The binder covers a face of its target built from several strands and two cysteine-bearing loops, where tyrosines and small hydrophobic residues lie among charged side chains. The target is a finger domain annotated as transcription initiation factor IIE alpha, from an unclassified Caudoviricetes virus, and the binder is an antibody Fv.

Target sequence: MAIKIIKPGKTPDTMKRFECACCGCVFEGEREDYRIIYDTATVFAVAMRCPTCGARCYRYETKTRR

Starting design: VH: QVQLQESGPGLVKPSETLSLTCTVSGGSILLYLLKLGWIRQPPGKGLEWIGSIFVFGDTEYNPSLKSRVTISVDTSKNQFSLKMNSMTAADTAVYYCARRGLSLGDGGYYTIRDDFDYWGQGTLVTVSS VL: QSALTQPPSVSGAPGQRVAISCTGSSANSGGGAYVHWYQQLPRTAPKLLIYGNNKRPSGVPDRFSGSQSGTSASLVITGLQPEDEADYFCQSAYGDFNELVFGTGTKVTVL

In silico complex, binder last:
Amino acid sequence: MAIKIIKPGKTPDTMKRFECACCGCVFEGEREDYRIIYDTATVFAVAMRCPTCGARCYRYETKTRR
Amino acid sequence: QVQLQESGPGLVKPSETLSLTCTVSGGSILLYLLKLGWIRQPPGKGLEWIGSIFVFGDTEYNPSLKSRVTISVDTSKNQFSLKMNSMTAADTAVYYCARRGLSLGDGGYYTIRDDFDYWGQGTLVTVSS
Amino acid sequence: QSALTQPPSVSGAPGQRVAISCTGSSANSGGGAYVHWYQQLPRTAPKLLIYGNNKRPSGVPDRFSGSQSGTSASLVITGLQPEDEADYFCQSAYGDFNELVFGTGTKVTVL
Repeated sequence: MAIKIIKPGKTPDTMKRFECACCGCVFEGEREDYRIIYDTATVFAVAMRCPTCGARCYRYETKTRR
Repeated sequence: QVQLQESGPGLVKPSETLSLTCTVSGGSILLYLLKLGWIRQPPGKGLEWIGSIFVFGDTEYNPSLKSRVTISVDTSKNQFSLKMNSMTAADTAVYYCARRGLSLGDGGYYTIRDDFDYWGQGTLVTVSS
Repeated sequence: QSALTQPPSVSGAPGQRVAISCTGSSANSGGGAYVHWYQQLPRTAPKLLIYGNNKRPSGVPDRFSGSQSGTSASLVITGLQPEDEADYFCQSAYGDFNELVFGTGTKVTVL
């Protein structure tokens, strides 16, 4: 008996978009590319180096699951 | 409205360590003041960036000052601190703390900008024996 | 770190147009870094005037505008007012690990 996926389920979106504050490069990183700086019940902050200029870029979001 | 107030000694002796505090009022540093910079201005001269700190610990320093500067944050007190070792007369300046700007992107996330959109009033530090 | 050069002074009569240049060195002049501008009135802290080359924060009059081309940025003040007499600084962030640099400063005199 073989398992066949008829419709893929939802997976969490781990892709994060960044805009470099130094040069304006817009890029995306997967979970393995960015570093989690802060992860609490209310705050998620990540950082990644800009692929264009090397500047450290920060992305911050609030967790609104209430 | 978020407000920033520098505090510390106005007079420092040569070779001693400067210690300044930037106190945040009118808002939480965990929501609205995620990255802060220290900037100084010698009397009658231009602005020099000293360093910046992300509220969760990462720091950046002016390479010319990095060996003698430490910036830190105490989230329980809503305060940022600057320490600068081995002060000399050349370090006489008005010292400012200032907030980095925030932009809200599509999808509900914030990007921290490289401009300073809110400044403290500044505090004069004189280095003299 | 004085990588951004500005003229020491510019002047104009009320109602006139003045422009302030901000020029990077070739090592810092990749042409892609955002430039920000500050106004500093006498004995006050700097105030953000323009960010991201050409964006005005709320409360900044539209007679202030910014632009960037190549290795140079410009702040333009049209309809010059007496209260515009101040020092003006540009600022950029170059990608060598978040280095921030201010320009040398320009005194605007209203005649």

Heavy and light chain residues carry the prefixes H: and L:, and target residues carry none. Numbering runs sequentially along each chain and follows no antibody scheme. Each step makes replacements in the incumbent, the best design so far, and is judged against it. All structures and outcomes are computed, and none is confirmed by experiment.

We begin with H:E60I in CDR-H2, where the glutamate grazes R56 and Y58, and H:Y109D in CDR-H3, where the tyrosine lies against R59. The variant is predicted to be a far weaker binder than the starting design. It has no reliable pose, so we cannot read its contacts or tell which replacement is responsible.

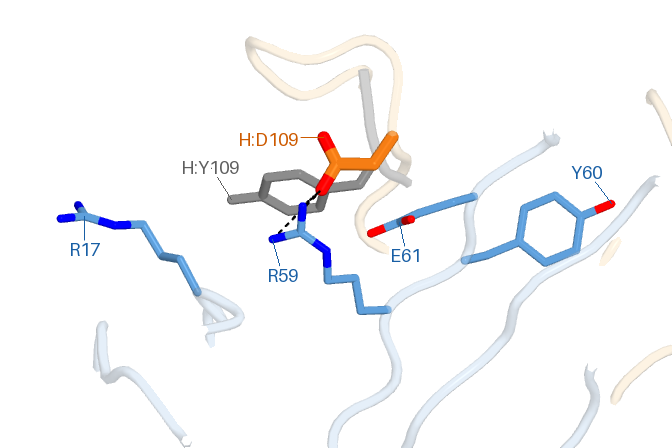
H:Y109D near R17, R59, Y60 and E61, with the old side chain in gray, the new one in orange and target residues in blue. Dashes in these pictures mark polar contacts in a single prediction; the discussion ignores those that don't recur across predictions.

The next step combines H:D58R, L:G32M and L:G95M. The aspartate forms a salt bridge with R35 and a hydrogen bond with Y58, while the glycines skim the cysteine loops. The predicted verdict is a loss. L:M95 rests on C53, but H:R58 brings positive charge close to R56, and neighboring contacts with I37, Y58 and R56 disappear. Repulsion plausibly contributes, though the methionines may share the blame.

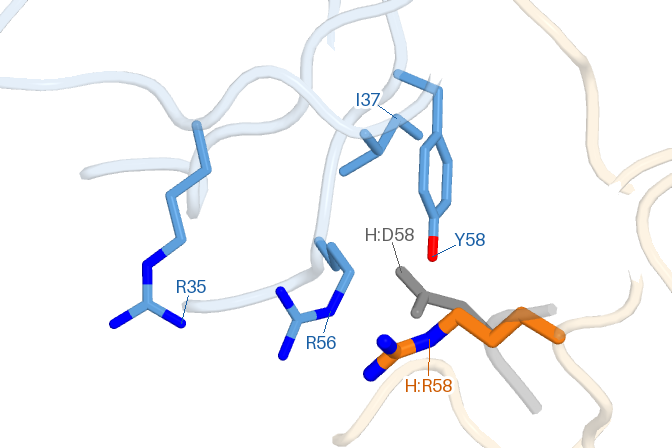
H:D58R with R35, I37, R56 and Y58.

H:D58E lengthens that same aspartate while keeping its charge, and H:G108Y puts a ring where glycine brushes E61. If we introduce both, we see looser predicted binding. The glutamate keeps the bond to Y58 and trades R35 for R56, the tyrosine makes only glancing contact, and new contacts appear elsewhere with R17, E19 and Y60. These changes do not explain the loss.

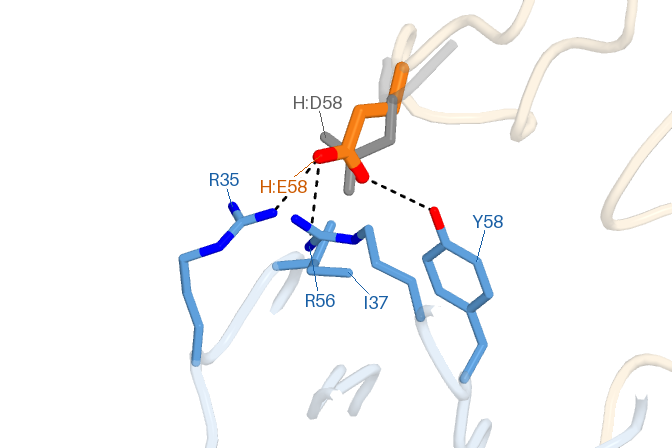
H:D58E with R35, I37, R56 and Y58.

Now come H:G105K, at a CDR-H3 position with no lasting contact, and L:D96S, where a CDR-L3 aspartate just reaches C53. Carrying these, the modelled complex appears more stable, and the variant becomes the incumbent. The lysine lies along E19 and forms a salt bridge with it. The serine sits against G54, and its backbone hydrogen-bonds to R49. A new charge pair and a closer fit of the loop could each be helping.

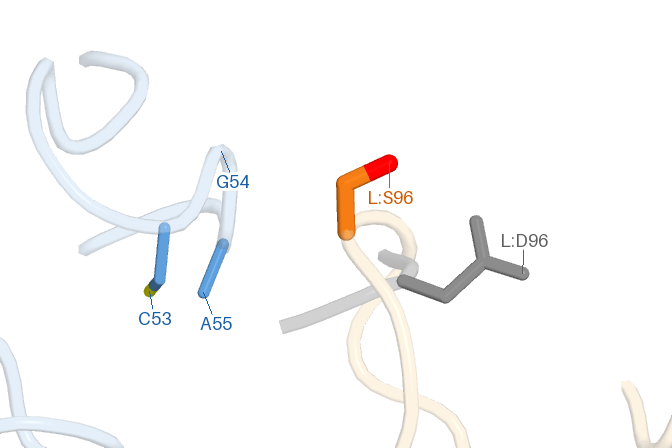
L:D96S with C53, G54 and A55.

In CDR-L1, L:G32L replaces a glycine that skims C22 and C23. L:Y34K replaces a tyrosine that covers A21 and G24 and shares a backbone hydrogen bond with C22. Against the incumbent, the variant loses on predicted affinity. The backbone bond survives, but the ring's packing goes, the leucine finds no partner, and H:K105 no longer lies along E19. Giving up packing for nothing in return is a likely cost.

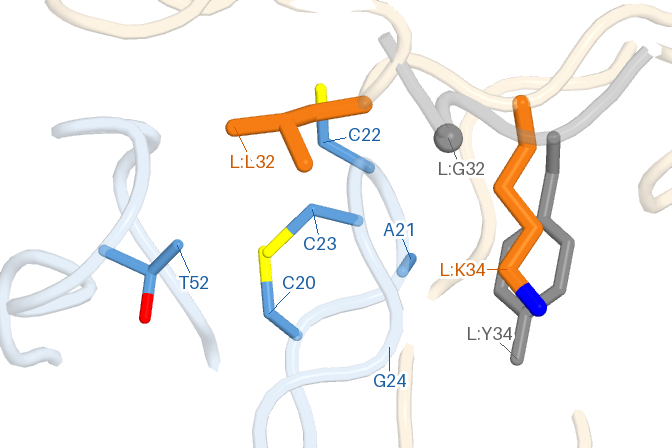
L:Y34K and L:G32L near the stretch from C20 to G24 and T52.

The following step pairs H:K35Y, at a CDR-H1 lysine resting on Y58, with H:G108N, at the glycine beside E61. This variant is predicted to bind far more weakly than the incumbent, and no trustworthy pose emerges. A bulky ring might crowd Y58, or CDR-H3 might need its flexible glycine, but both ideas are conjecture.

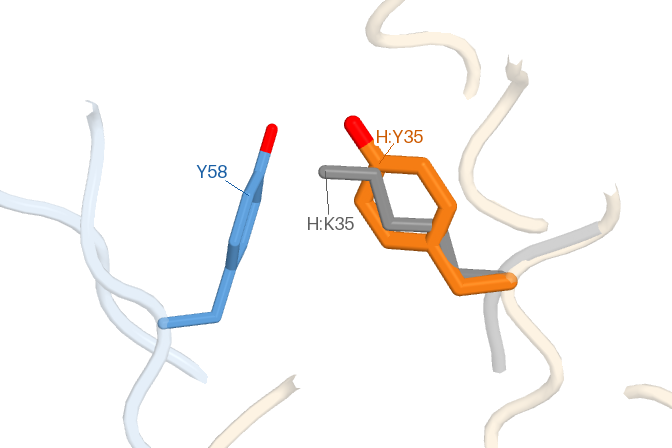
H:K35Y near Y58, with the variant laid onto the earlier design's pose.

H:G57D adds an acid at a CDR-H2 position without steady contact, and H:D114N removes one from a residue lying on A21. The computed verdict is a gain, and both replacements carry forward. H:D57 bridges R35 and R56, nestles against I37 and Y58, and takes over the hydrogen bond to Y58 from H:D58. H:N114 stays on A21 and bonds to its backbone, while H:L33 settles onto Y38 and V43. A carboxylate suits a pair of arginines, and an amide can donate a hydrogen bond where a carboxylate cannot, so either may contribute.

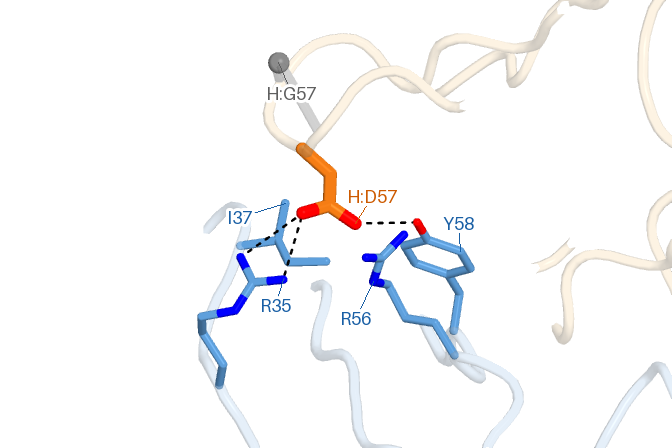
H:G57D with R35, I37, R56 and Y58.

Next are H:D58G, H:Y109E and L:Y94A. The aspartate now pairs with R56, the heavy chain tyrosine lies on R17 and R59, and the light chain tyrosine grazes C22. With all three, we see much looser predicted binding. H:E109 forms a salt bridge with R59 but leaves R17, positions H:58 and L:94 lose touch with the target, and L:N98 lets go of R56. One new charge pair apparently cannot cover these losses.

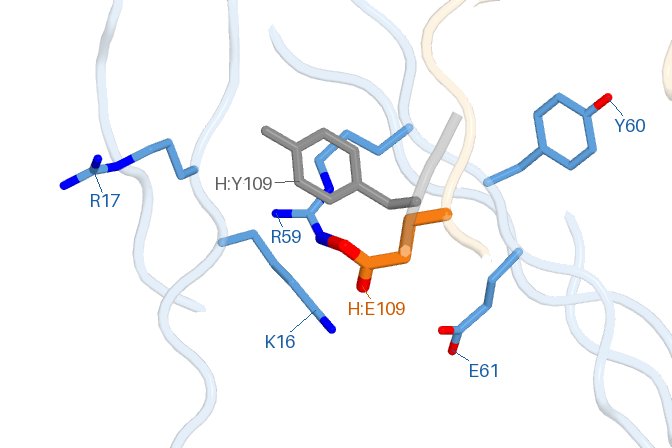
H:Y109E with K16, R17, R59, Y60 and E61.

H:L33K changes a leucine packed against Y38, V43 and Y60. L:S96D restores the original aspartate where serine touches G54 and makes backbone bonds to R49 and C53. The modelled complex appears far less stable than the incumbent's. The lysine retains only Y60, the aspartate loses both bonds, and H:N114 loses its bond to A21. Charge probably fits poorly on the hydrophobic Y38 and V43 patch, and aspartate again sits loosely at L:96.

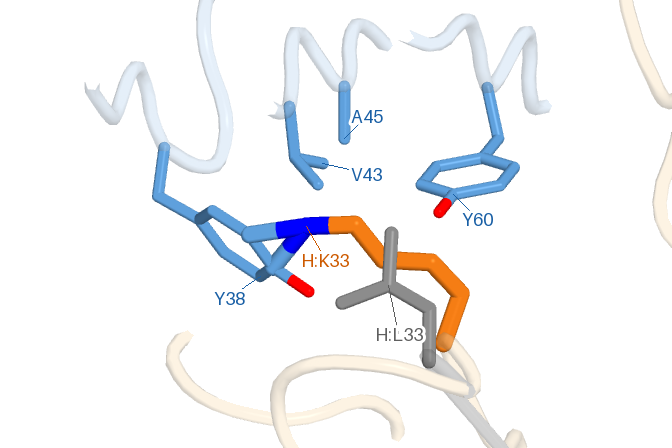
H:L33K with Y38, V43, A45 and Y60.

Three light chain replacements follow: L:A33G at an alanine touching C22, L:Y34F at the tyrosine over A21 and G24, and L:S96F at the serine on G54. The variant ties on predicted affinity, so the incumbent stays. The glycine gives up some contact with C22, which L:F34 picks up, and L:F96 keeps both backbone bonds while leaning on R49. The tyrosine hydroxyl seems dispensable, and L:96 evidently has room for a large side chain.

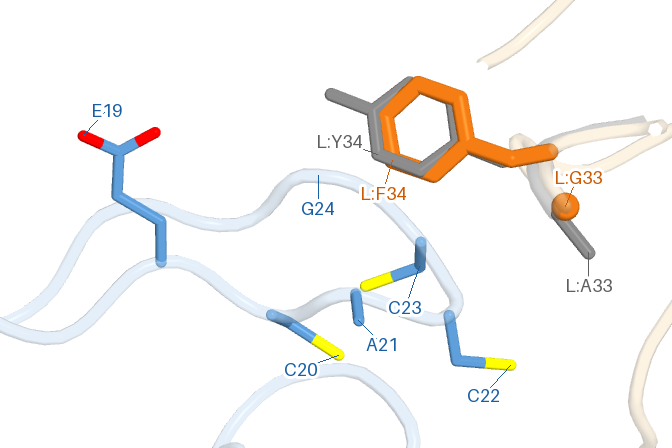
L:Y34F and L:A33G along the stretch from E19 to G24.

Consider H:L31I, H:T111I and L:A93M. The leucine has no steady partner, the threonine brushes E19 and Y58, and the alanine by now only grazes C22. This variant is predicted to be a stronger binder and takes over as incumbent. H:I111 packs against E19 and L:M93 against C22, while H:I31 merely approaches V43. H:I112 gains Y60 and L:Y34 spreads over C22 and C23, although H:D58 loses its bridge to R56. Larger nonpolar side chains probably fill gaps, but the credit belongs to the group.

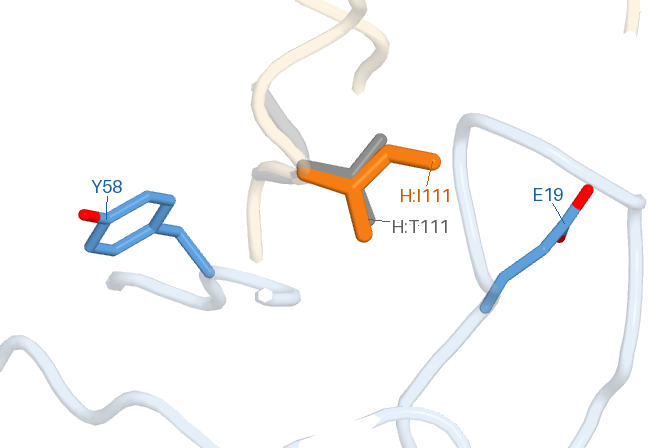
H:T111I with E19 and Y58.

H:D58E returns, now at an aspartate that hardly reaches R56, along with H:L102R at a leucine lying on Y60. The predicted verdict is neutral, and neither is kept. The glutamate stays at the fringe of R35 and R56, H:E60 loses its salt bridge to R56, and the arginine exchanges packing on Y60 for a hydrogen bond. With H:D57 serving both arginines, the length of the acid at H:58 may matter little.

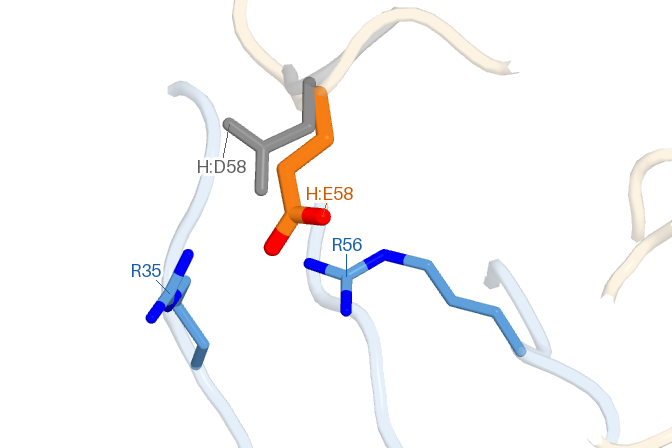
H:D58E with R35 and R56.

The next set is H:L33W, H:D58W and H:Y110E. The leucine sits on Y38 and V43, the aspartate skims R56, and the tyrosine holds Y60 through packing and a backbone bond. Introducing them gives looser predicted binding. H:E110 keeps both contacts and adds a hydrogen bond, but H:W33 leaves its patch. H:W58 lies on R56, while H:D57 loses that salt bridge and its packing on Y58. The tryptophans look too bulky for these sites, though neither is tested alone.

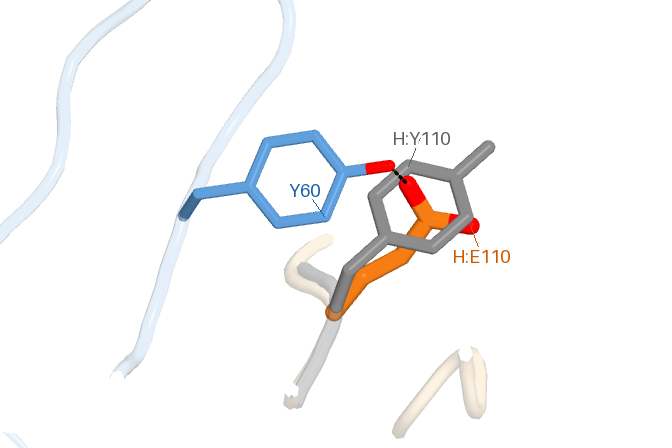
H:Y110E with Y60.

H:L30F alters a leucine at the edge of Y38 and V43, and L:Y34R alters the tyrosine spanning A21 to G24. The modelled complex appears about as stable as the incumbent's, which is retained. The phenylalanine finds no partner, and H:N114 loses its bond to A21. The arginine keeps only C22 among the loop contacts but forms a salt bridge with E19. That bridge, which lysine did not make here, may offset the missing ring.

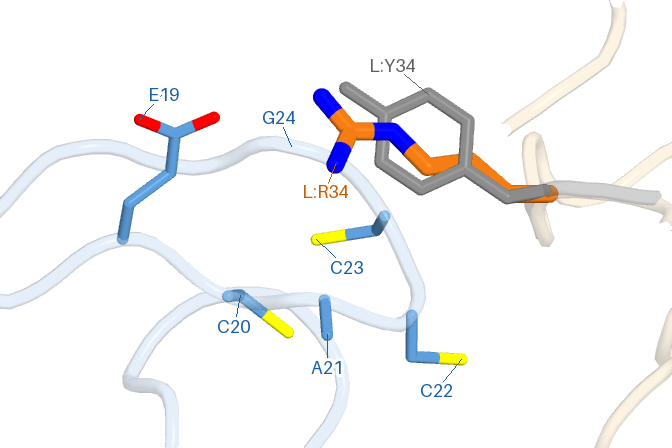
L:Y34R along the stretch from E19 to G24.

Within CDR-H3, H:Y109Q, H:Y110L and H:N114K replace the residues holding R17 and R59, Y60, and A21, respectively. The variant loses heavily on predicted affinity and yields no dependable pose. Disturbing three anchors in one loop may be too much, and their individual costs remain unknown.

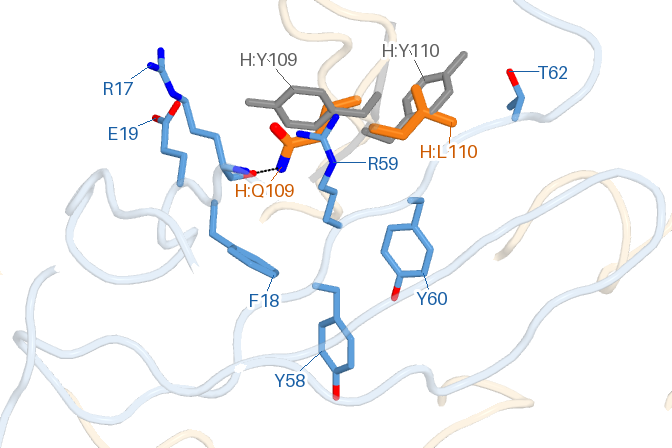
H:Y109Q and H:Y110L near R17, F18, E19, Y58, R59, Y60 and T62.

In CDR-H2, H:F54L shrinks a ring lying on I37, A45 and Y58, and H:D57G removes the acid bridging R35 and R56. The variant is predicted to bind about as well as the incumbent and is not adopted. The leucine keeps I37 and Y58, and the glycine makes no steady contact. H:D58 resumes its bridge to R35, suggesting that the neighboring acids can stand in for each other.

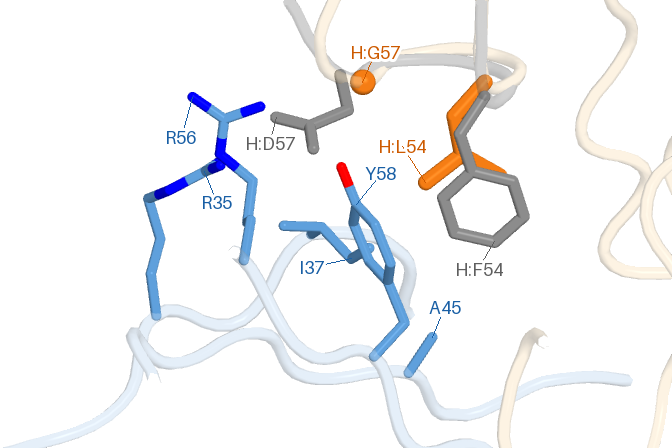
H:D57G and H:F54L with R35, I37, A45, R56 and Y58.

Another step joins H:K35Q, at the lysine on Y58, H:V55L, at a valine grazing I37, and L:S96K, at the serine bonded to the backbone of C53. The predicted verdict is neutral, leaving the incumbent in place. The glutamine loses Y58, H:L55 gains I37 as H:F54 releases it, and L:K96 keeps the backbone bond. H:D58 takes over R35 from H:D57 and engages Y58. The exchanges seem roughly to cancel.

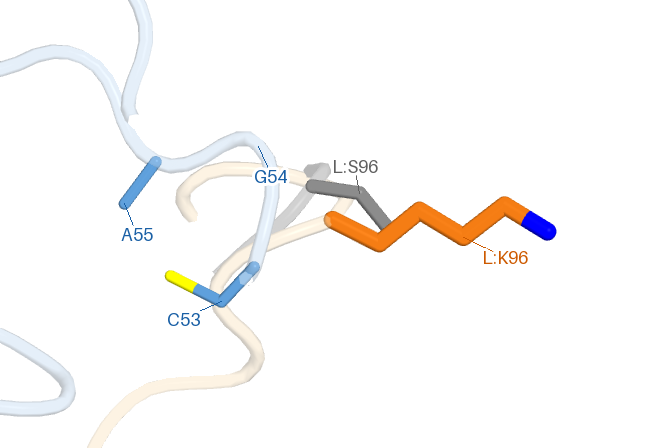
L:S96K with C53, G54 and A55.

The best design overall carries H:L31I, H:G57D, H:G105K, H:T111I, H:D114N, L:A93M and L:D96S. It has a confidently modelled interface and is predicted to bind far better than the start.

Final design: VH: QVQLQESGPGLVKPSETLSLTCTVSGGSILIYLLKLGWIRQPPGKGLEWIGSIFVFDDTEYNPSLKSRVTISVDTSKNQFSLKMNSMTAADTAVYYCARRGLSLKDGGYYIIRNDFDYWGQGTLVTVSS VL: QSALTQPPSVSGAPGQRVAISCTGSSANSGGGAYVHWYQQLPRTAPKLLIYGNNKRPSGVPDRFSGSQSGTSASLVITGLQPEDEADYFCQSMYGSFNELVFGTGTKVTVL

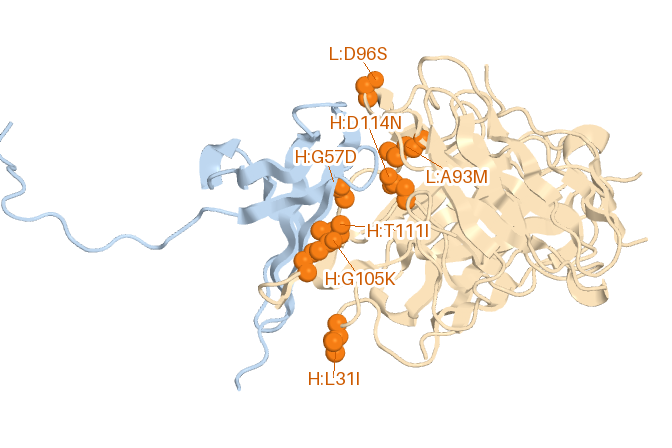
The whole final complex, with the target in pale blue, the binder in pale orange and the side chains that differ from the start as orange spheres.

For this target, the predictions favor matching charges at two sites: an acid at H:57 or H:58 facing R35 and R56, and lysine at H:105 facing E19. They also favor nonpolar packing, with leucine at H:33 on Y38 and V43, phenylalanine or leucine at H:54 on I37 and Y58, and isoleucines at H:111 and H:112 against E19, Y58 and Y60. Tyrosine at H:109 covers R17 and R59, and H:110 pairs with the backbone of Y60. The cysteine loops are held by an amide at H:114, methionine at L:93, and backbone bonds from L:34, which accepts either aromatic tried or arginine, and L:96, which accepts serine, phenylalanine or lysine.

The predictions disfavor arginine at H:58, lysine or tryptophan at H:33, aspartate at L:96, and replacing H:Y109, H:G108 or both tyrosines of the H:109 and H:110 pair. Because every step changes several residues together, these preferences are inferences from groups of replacements and remain to be tested singly.